# Reading a minibinder interface on Helicobacter virulence-associated protein 2

Target, virulence-associated protein 2 from Helicobacter: MKNRKALNFDLSTNELKKHFNSTAEAYSQIKIFMIENGFEHRQYSGYISKEPMNEREITKLVRKLNKQLSWLSTCVLNFDVTDIGEQHDLTHLLTGKKSKIAEFEISNESNEAKKTELIRKHR

Starting binder, 65 residues: SPEERQAAEERRLGREMLGVLARELKKGGDPAYLLRQLRDFVSHFQNPEVARATIEEFRRIVAAQ

Structure prediction before any mutation:
């Protein structure tokens, strides 16, 4: 079973300054790595994989990250991975007043696969 | 000078990111999404001229597709 993976991390500013003139350089290097390896940036220091990944694939990626960014292990405070379940686009609920509440209530039933395909079809 | 070294590093990082984004474009990546990623990437640059030049280069790459 594969799920999309969300990565979140925190870095020590004090440790980063030992390696970089500007701490933004560190976040830039991480972003370059993440985009190249199939992740997209979310708010803060969060990244989400574009495709589902199994545990072996994410472990291999994290090991690759550690090898490519030799400074990372001394600067990381926290680095976690979260499985992301099914995502639903609910933009239509915010742009329309009434028509979408019934669809949302249906998704609380056991037919998530149908609901997911309907939502994906609309955006 | 520290300012010149910072600008040079930002140019290097920008070129590296442009390479990644160019490859994503060839794989069928959405130019608008990729431009948003680039704008976020350069938003932390200390040198606005470097940020602007990097974005202009991306627009040129998209236009050449």
């Amino acid at each position: 079973m594969k799920n999309r993976k969300a990565l979140n991390f925190d870095l020590s500013t004090n440790e980063l300054k030992k390696h970089f003139n500007s701490t933004a350089e560190a976040y830039s290097q991480i972003k370059i790595f993440m985009i190249e390896n199939g992740f997209e940036h979310r708010q803060y220091s969060g990244y989400i994989s574009k495709e589902p990944m199994n545990e072996r694939e994410i472990t291999k990626l994290v090991r690759k990250l550690n090898k490519q960014l030799s400074w990372l292990s001394t600067c990381v405070l926290n680095f976690d991975v979260t499985d992301i379940g099914e995502q639903h686009d609910l933009t239509h609920l915010l742009t329309g007043k009434k028509s979408k509440i019934a669809e949302f209530e249906i998704s609380n039933e056991s037919n998530e696969a149908k609901k997911t395909e309907l939502i994906r079809k609309h955006r | 000078s520290p300012e010149e070294r910072q600008a040079a590093e930002e140019r290097r990082l920008g070129r590296e990111m442009l390479g990644v984004l160019a490859r994503e474009l060839k794989k069928g990546g959405d130019p608008a999404y990729l431009l948003r990623q680039l704008r976020d990437f350069v938003s932390h640059f200390q040198n606005p001229e470097v940020a602007r030049a990097t974005i202009e280069e991306f627009r040129r790459i998209v236009a050449a597709q």

The site centers on a helical stretch of the target, where hydrophobic Ile32 and Ile35 lie among Glu25, Ser28, Gln29, Lys31 and Glu36. Strand residues Phe39, Glu40 and His41 and loop residues Asn21, Ser22 and Lys50 complete it. All structures and outcomes here are a model's predictions, plausible but not verified by experiment.

Each candidate is made from, and compared with, the parent sequence, meaning the best design up to that point.

## The first two helices and their loops

What do E9Q and V20M do in the binder's first helix? The calculation disfavors them. One removes a negative charge and the other lengthens a hydrophobic side chain, but neither this candidate nor the starting binder is placed reliably on the target, so contacts cannot explain the difference.

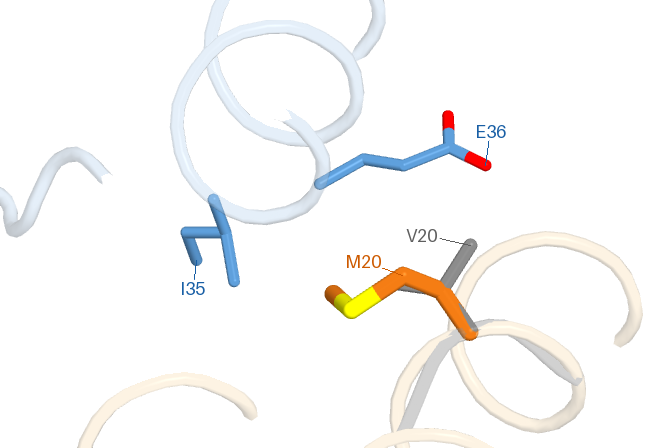
V20M near target Ile35 and Glu36, with the old side chain gray, the new one orange and target residues blue, as in every close-up. Dashes in these pictures mark polar contacts in a single prediction; the discussion ignores those that don't recur across predictions.

How does the loop mutation H44D fare? It is favored and enters the parent sequence. The binder now has a credible position on the target, although its new Asp44 makes no lasting contact there. The benefit may be indirect, perhaps through loop shape or overall charge.

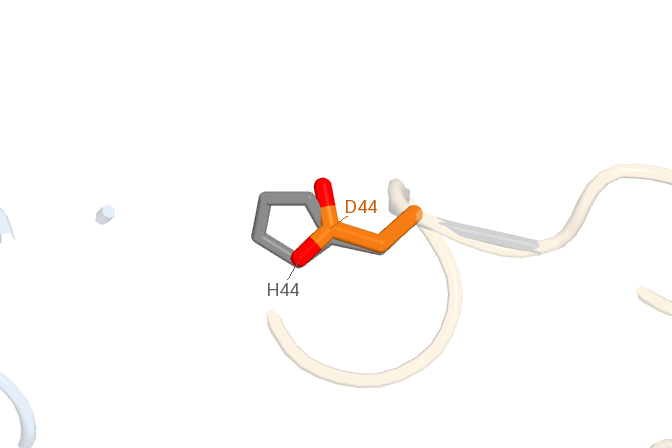
H44D, with no target residue near enough to draw.

What happens when V20M is paired with D40F in the second helix? The pair is strongly disfavored. In the parent sequence, binder Val20 rests against target Glu36, while binder Asp40 forms a salt bridge with target Lys31 and a hydrogen bond to His41. The candidate has no dependable placement. Phenylalanine can make neither polar interaction, a plausible cause, though methionine may contribute.

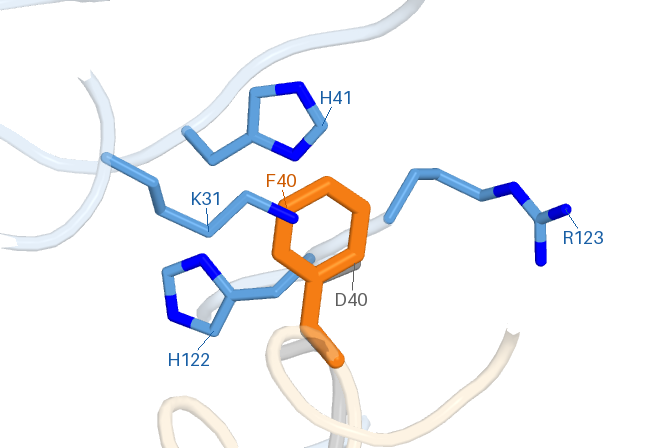
D40F beside target Lys31, His41, His122 and Arg123.

What follows from replacing two binder arginines through R12L and R36Y? The calculation weighs heavily against this candidate. Binder Arg12 only grazes target Gln29 beforehand, and binder Arg36 has no regular partner, yet the docking becomes uncertain without them. Those sparse contacts do not account for so large a drop.

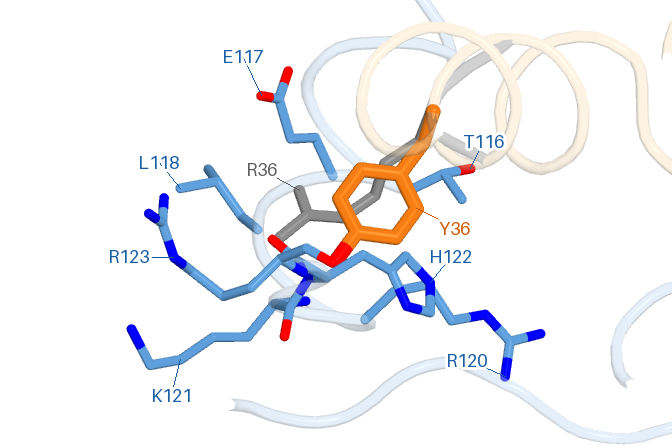
R36Y near the target's C-terminal residues, including Glu117, Arg120 and Lys121.

How do D30Y in a loop and Y33Q in the second helix compare with the parent sequence? They are strongly disfavored. Binder Asp30 holds no steady contact, but the Tyr33 ring lies against target Glu40 and Lys50. With both replaced, the model cannot settle on an arrangement. Losing the ring may matter, although the mutations are not separated.

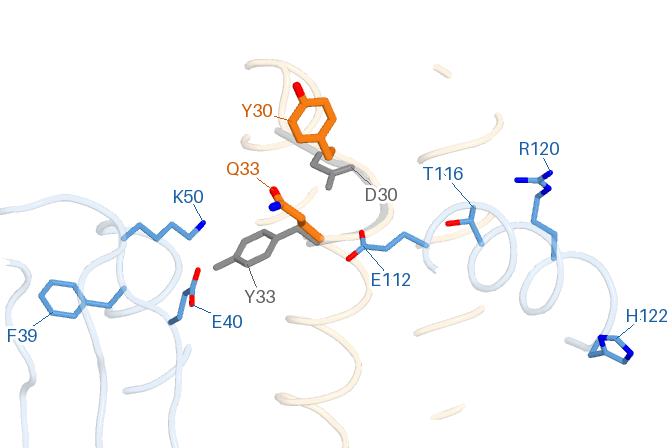
Y33Q and D30Y, with target residues including Phe39, Glu40 and Lys50.

## Around target Glu25, Lys31 and Lys50

What is the effect of E9V in the first helix together with G29E in a loop? The calculation strongly favors them, and both are carried forward. Binder Glu9 sits against target Glu25, negative beside negative, and valine keeps the packing without the repulsion. Binder Glu29 gains a salt bridge to target Lys50, where glycine has no stable contact. Both changes make electrostatic sense, but their shares of the gain are unknown.

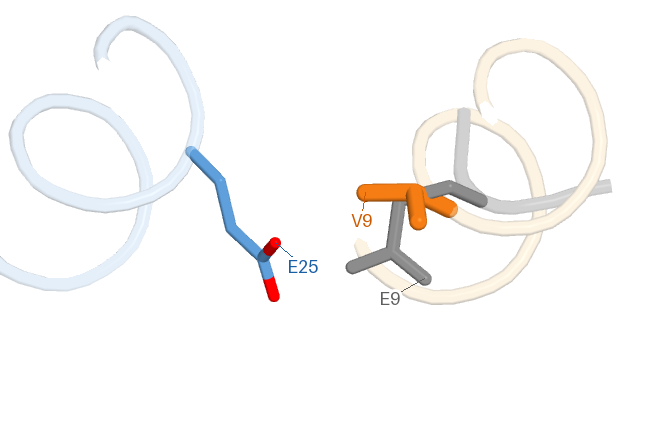
E9V next to target Glu25.

What comes of introducing tryptophans with E16W and Y33W? This candidate is disfavored. Binder Trp16 keeps the glutamate's contact with target Ile32 and also reaches Gln29. Binder Trp33 still lies against target Glu40 and Lys50, but lacks the tyrosine's hydrogen bond to Glu40. The added surface apparently fails to repay the cost of the lost bond or the extra bulk.

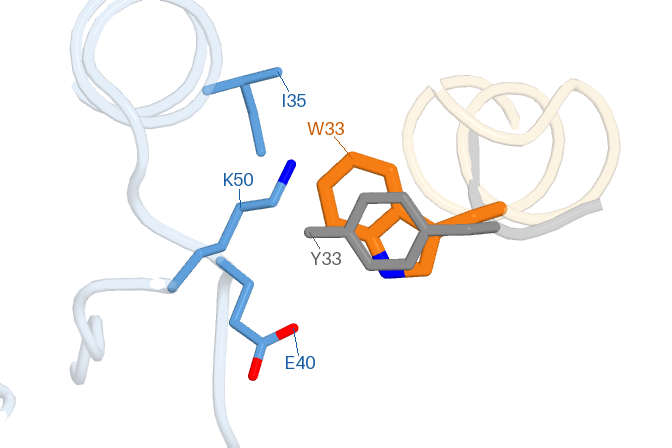
Y33W among target Ile35, Glu40 and Lys50.

Where does a candidate carrying L21S and D40Q stand? It is strongly disfavored. Serine gives up binder Leu21's light touch on target Ile35. Binder Gln40 retains the hydrogen bond to target His41, but loses the packing there and, being neutral, the salt bridge to Lys31. Binder Tyr33 also comes away from target Lys50. The missing charge is a likely contributor, though it is not tested alone.

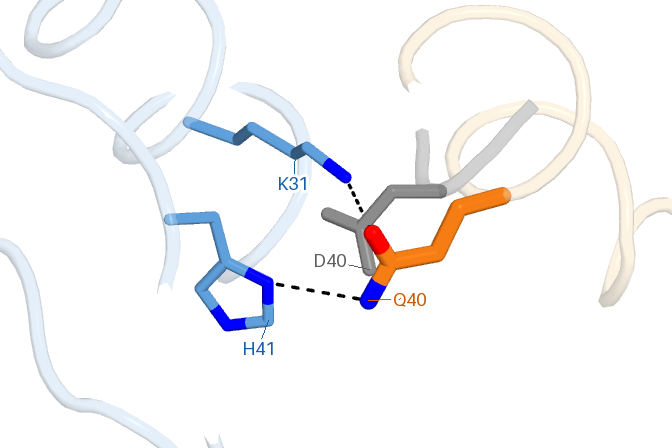
D40Q with target Lys31 and His41.

How does the binder respond to L13F in the first helix combined with E29G? The calculation disfavors this by a wide margin. Binder Phe13 extends leucine's contacts with target Glu25 and Ser28 to Gln29 and Ile32, while Gly29 forfeits the salt bridge to target Lys50. Elsewhere, binder Arg12 loses its salt bridge to target Glu25, and binder Gln37 leaves target Ile35. These losses seem to outweigh the ring's wider reach.

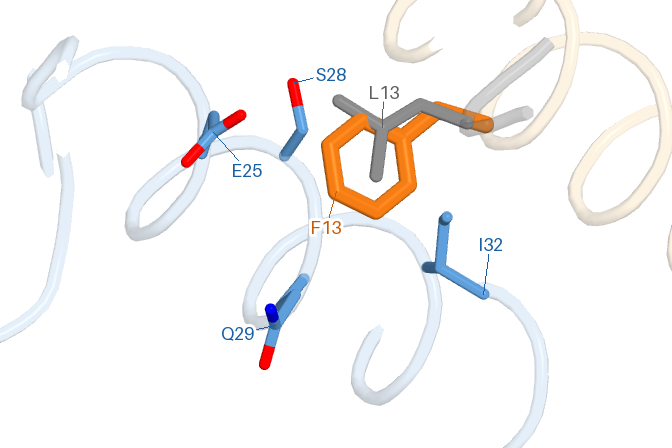
L13F facing target Glu25, Ser28, Gln29 and Ile32.

What about Y33F and D40I, both in the second helix? Together they are strongly disfavored, and the binder's placement becomes unreliable. Phenylalanine lacks the hydroxyl with which binder Tyr33 can bond to target Glu40. Isoleucine cannot reproduce binder Asp40's polar links to target Lys31 and His41. This patch appears to need polar partners, though neither mutation can be blamed individually.

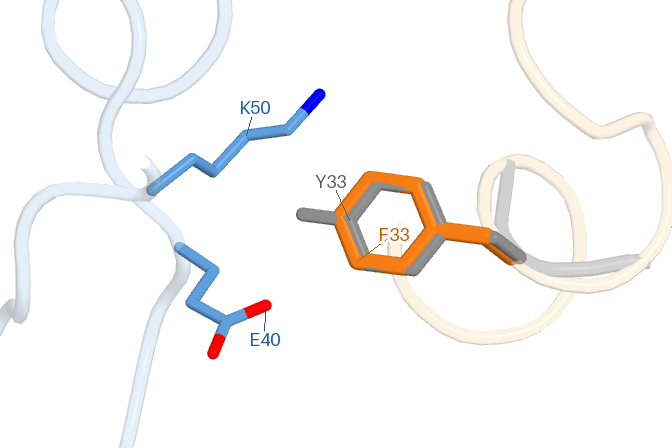
Y33F alongside target Glu40 and Lys50.

## Along the target helix

What does L13Y do by itself? The calculation is essentially indifferent, so the parent sequence keeps Leu13. Tyrosine preserves the packing against target Glu25 and Ser28, spreads to Gln29 and Ile32, and hydrogen-bonds to Glu25 and Gln29. More contacts need not mean a better design, perhaps because polar groups must shed water to make them. Tolerance of this ring also hints that E29G drives the drop seen with L13F.

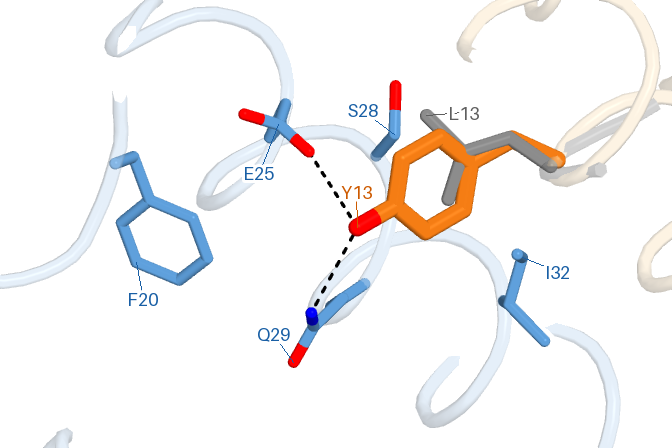
L13Y with target Phe20, Glu25, Ser28, Gln29 and Ile32.

How do R5M and E24L, toward opposite ends of the first helix, turn out? They are favored, and both join the parent sequence. Binder position 5 only brushes target Asn21 with either side chain. At position 24, a glutamate skimming target Glu36 becomes a leucine seated on Ile35, while binder Val20 loses its own contact with that isoleucine. Trading an acid near an acid for hydrophobic packing is the likelier explanation, but E24L is not isolated.

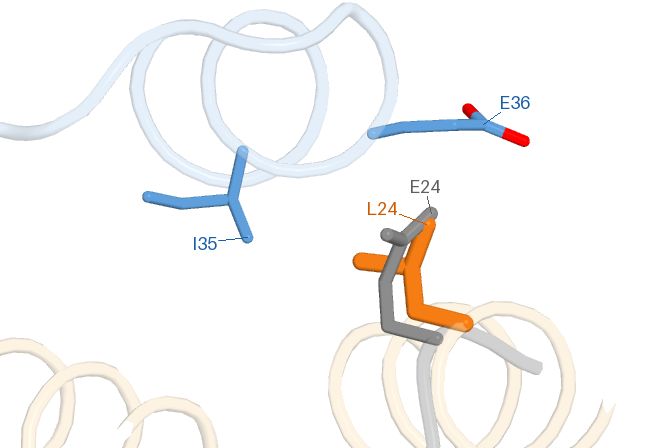
E24L beside target Ile35 and Glu36.

What results from V9H and R23N in the same helix? The calculation disfavors the combination. Binder His9 stays against target Glu25 and adds a hydrogen bond to it, but binder Leu13 loses contact with that glutamate. The shorter, neutral Asn23 cannot replace binder Arg23's salt bridge to target Glu36. The new bond probably compensates too little.

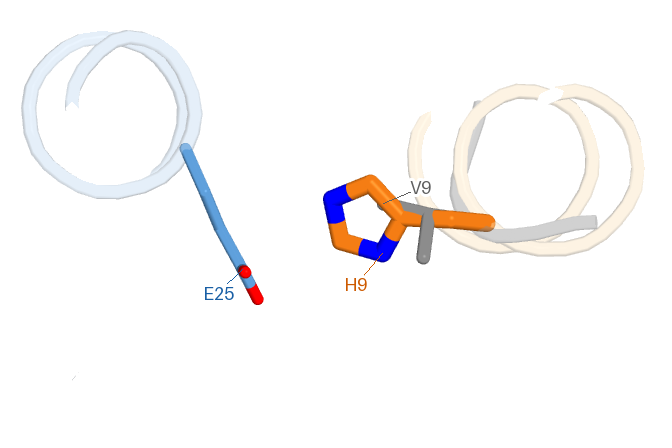
V9H near target Glu25.

## The binder's core and the target's isoleucines

What does the single mutation M17W bring? It is strongly disfavored. Binder Met17, in the first helix, lies across target Ile32 and Ile35. Tryptophan keeps those contacts, reaches Lys31 and hydrogen-bonds to Ser28, but its neighbors rearrange. Binder Leu13 exchanges target Ser28 for Ala24, binder Val20 meets target Ile32, and binder Tyr33 bonds to the backbone of target Phe39. The rigid ring may distort a fit that flexible methionine allows.

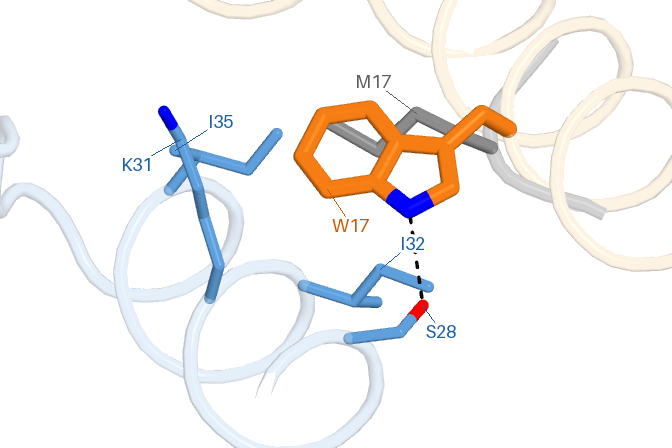
M17W among target Ser28, Lys31, Ile32 and Ile35.

Where do G19A in the first helix and V50I in the third leave the design? They are neither favored nor disfavored, and are not retained. Neither binder position engages the target consistently before or after, which fits the lack of effect.

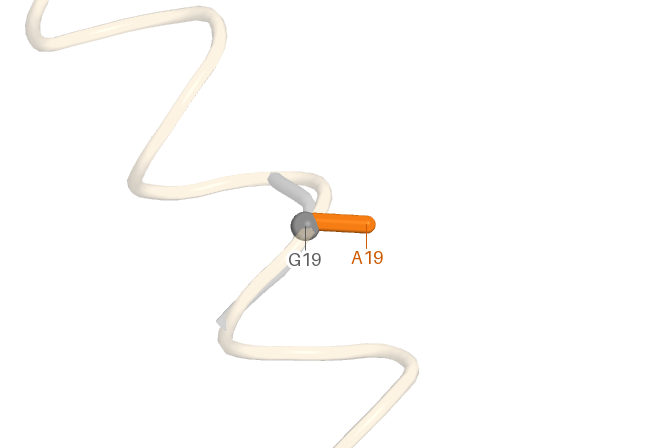
G19A, with no target residue within drawing range.

What happens with V20N alone? The calculation comes down strongly against it. Like valine, binder Asn20 rests on target Glu36, and it adds hydrogen bonds to Glu36 and the backbone of Ile32. The contacts alone do not explain the result. Asparagine may be costly to bury near the hydrophobic patch, and it is a poor helix former.

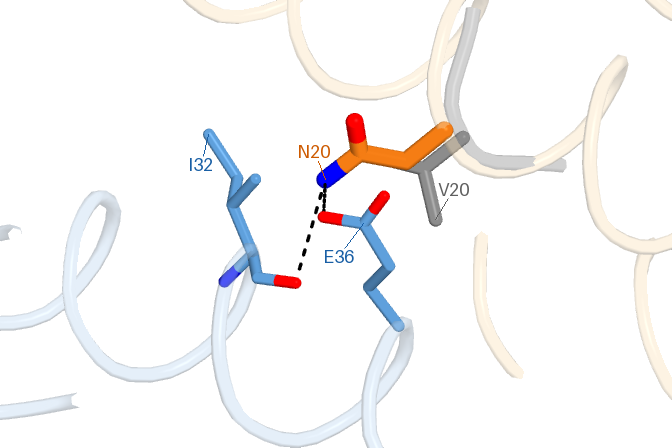
V20N next to target Ile32 and Glu36.

How does adding a hydroxyl through F41Y affect the second helix's fit? This candidate is strongly disfavored. Either ring lies against target Ser28, Lys31 and Ile32. With tyrosine, however, binder Val9 and Leu13 both lose their packing against target Glu25, while binder Met17 gains contact with target Lys31. Making room for the hydroxyl may shift the first helix.

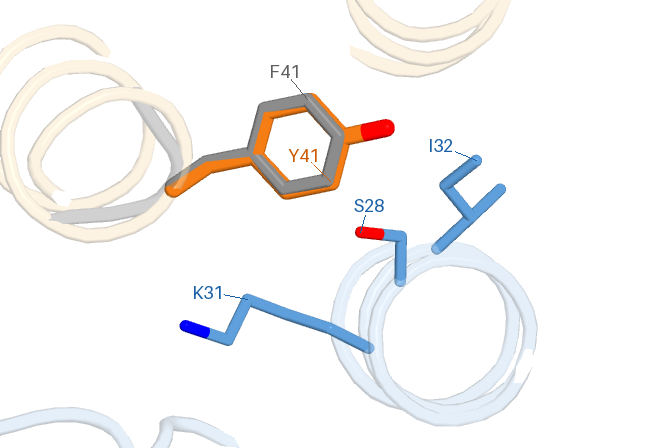
F41Y facing target Ser28, Lys31 and Ile32.

What is the outcome of L24S with Y33E? The calculation strongly disfavors them. Binder Ser24 loses leucine's contact with target Ile35, and binder Glu33 loses tyrosine's contact with target Lys50, forming no salt bridge despite the opposite charge. Nearby target Glu40 may repel it. Binder Val20 regains target Ile35, apparently to little benefit.

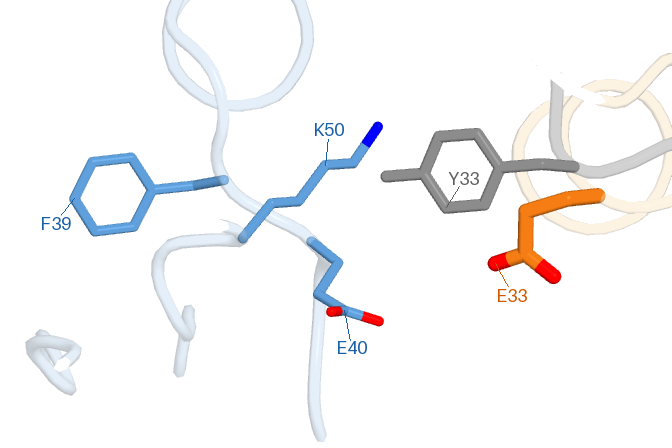
Y33E near target Phe39, Glu40 and Lys50.

## The whole interface

The best design carries R5M, E9V, E24L, G29E and H44D. The calculation favors it strongly over the start, and its interface is predicted with confidence.

Its sequence: SPEEMQAAVERRLGREMLGVLARLLKKGEDPAYLLRQLRDFVSDFQNPEVARATIEEFRRIVAAQ

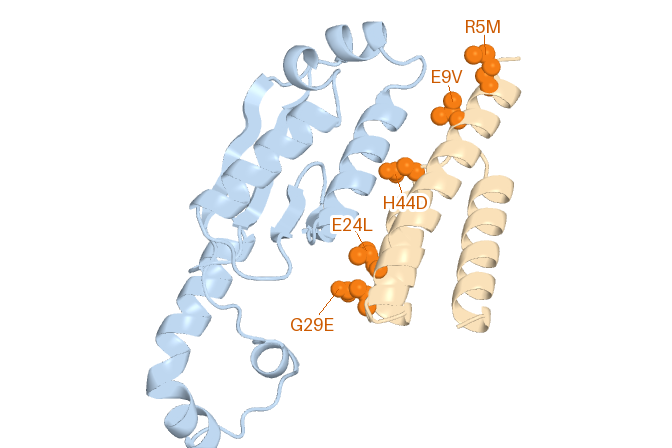
The final complex, with the target pale blue, the binder pale orange and side chains that differ from the start as orange spheres.

At the center of this site, the predictions favor hydrophobic side chains of closely matched size. Binder Met17 covers target Ile32 and Ile35, Leu24 meets Ile35, Phe41 lies against Ser28, Lys31 and Ile32, and Val20 rests on Glu36. Binder Glu16 and Gln37 add packing around the isoleucines. Beside target Glu25, uncharged Val9 and Leu13 suit the binder, with tyrosine tolerated at position 13.

Around that center, the predictions favor complementary charges. Binder Arg12 and Arg23 pair with target Glu25 and Glu36, and binder Glu29 and Asp40 with target Lys50 and Lys31. Asp40 also bonds to target His41, and binder Tyr33 leans on target Lys50. Every candidate replacing Asp40 or Tyr33 is disfavored, although each carries a second mutation. Aspartate is preferred to histidine at binder position 44, for reasons the contacts do not reveal.

The predictions argue against tryptophan at binder position 17, asparagine at 20 and tyrosine at 41, and more tentatively against acids facing the target's glutamates or the loss of salt bridges. Extra hydrogen bonds or bulk do not in themselves improve predicted binding, which appears to depend on keeping the hydrophobic fit and the surrounding charge pairs together.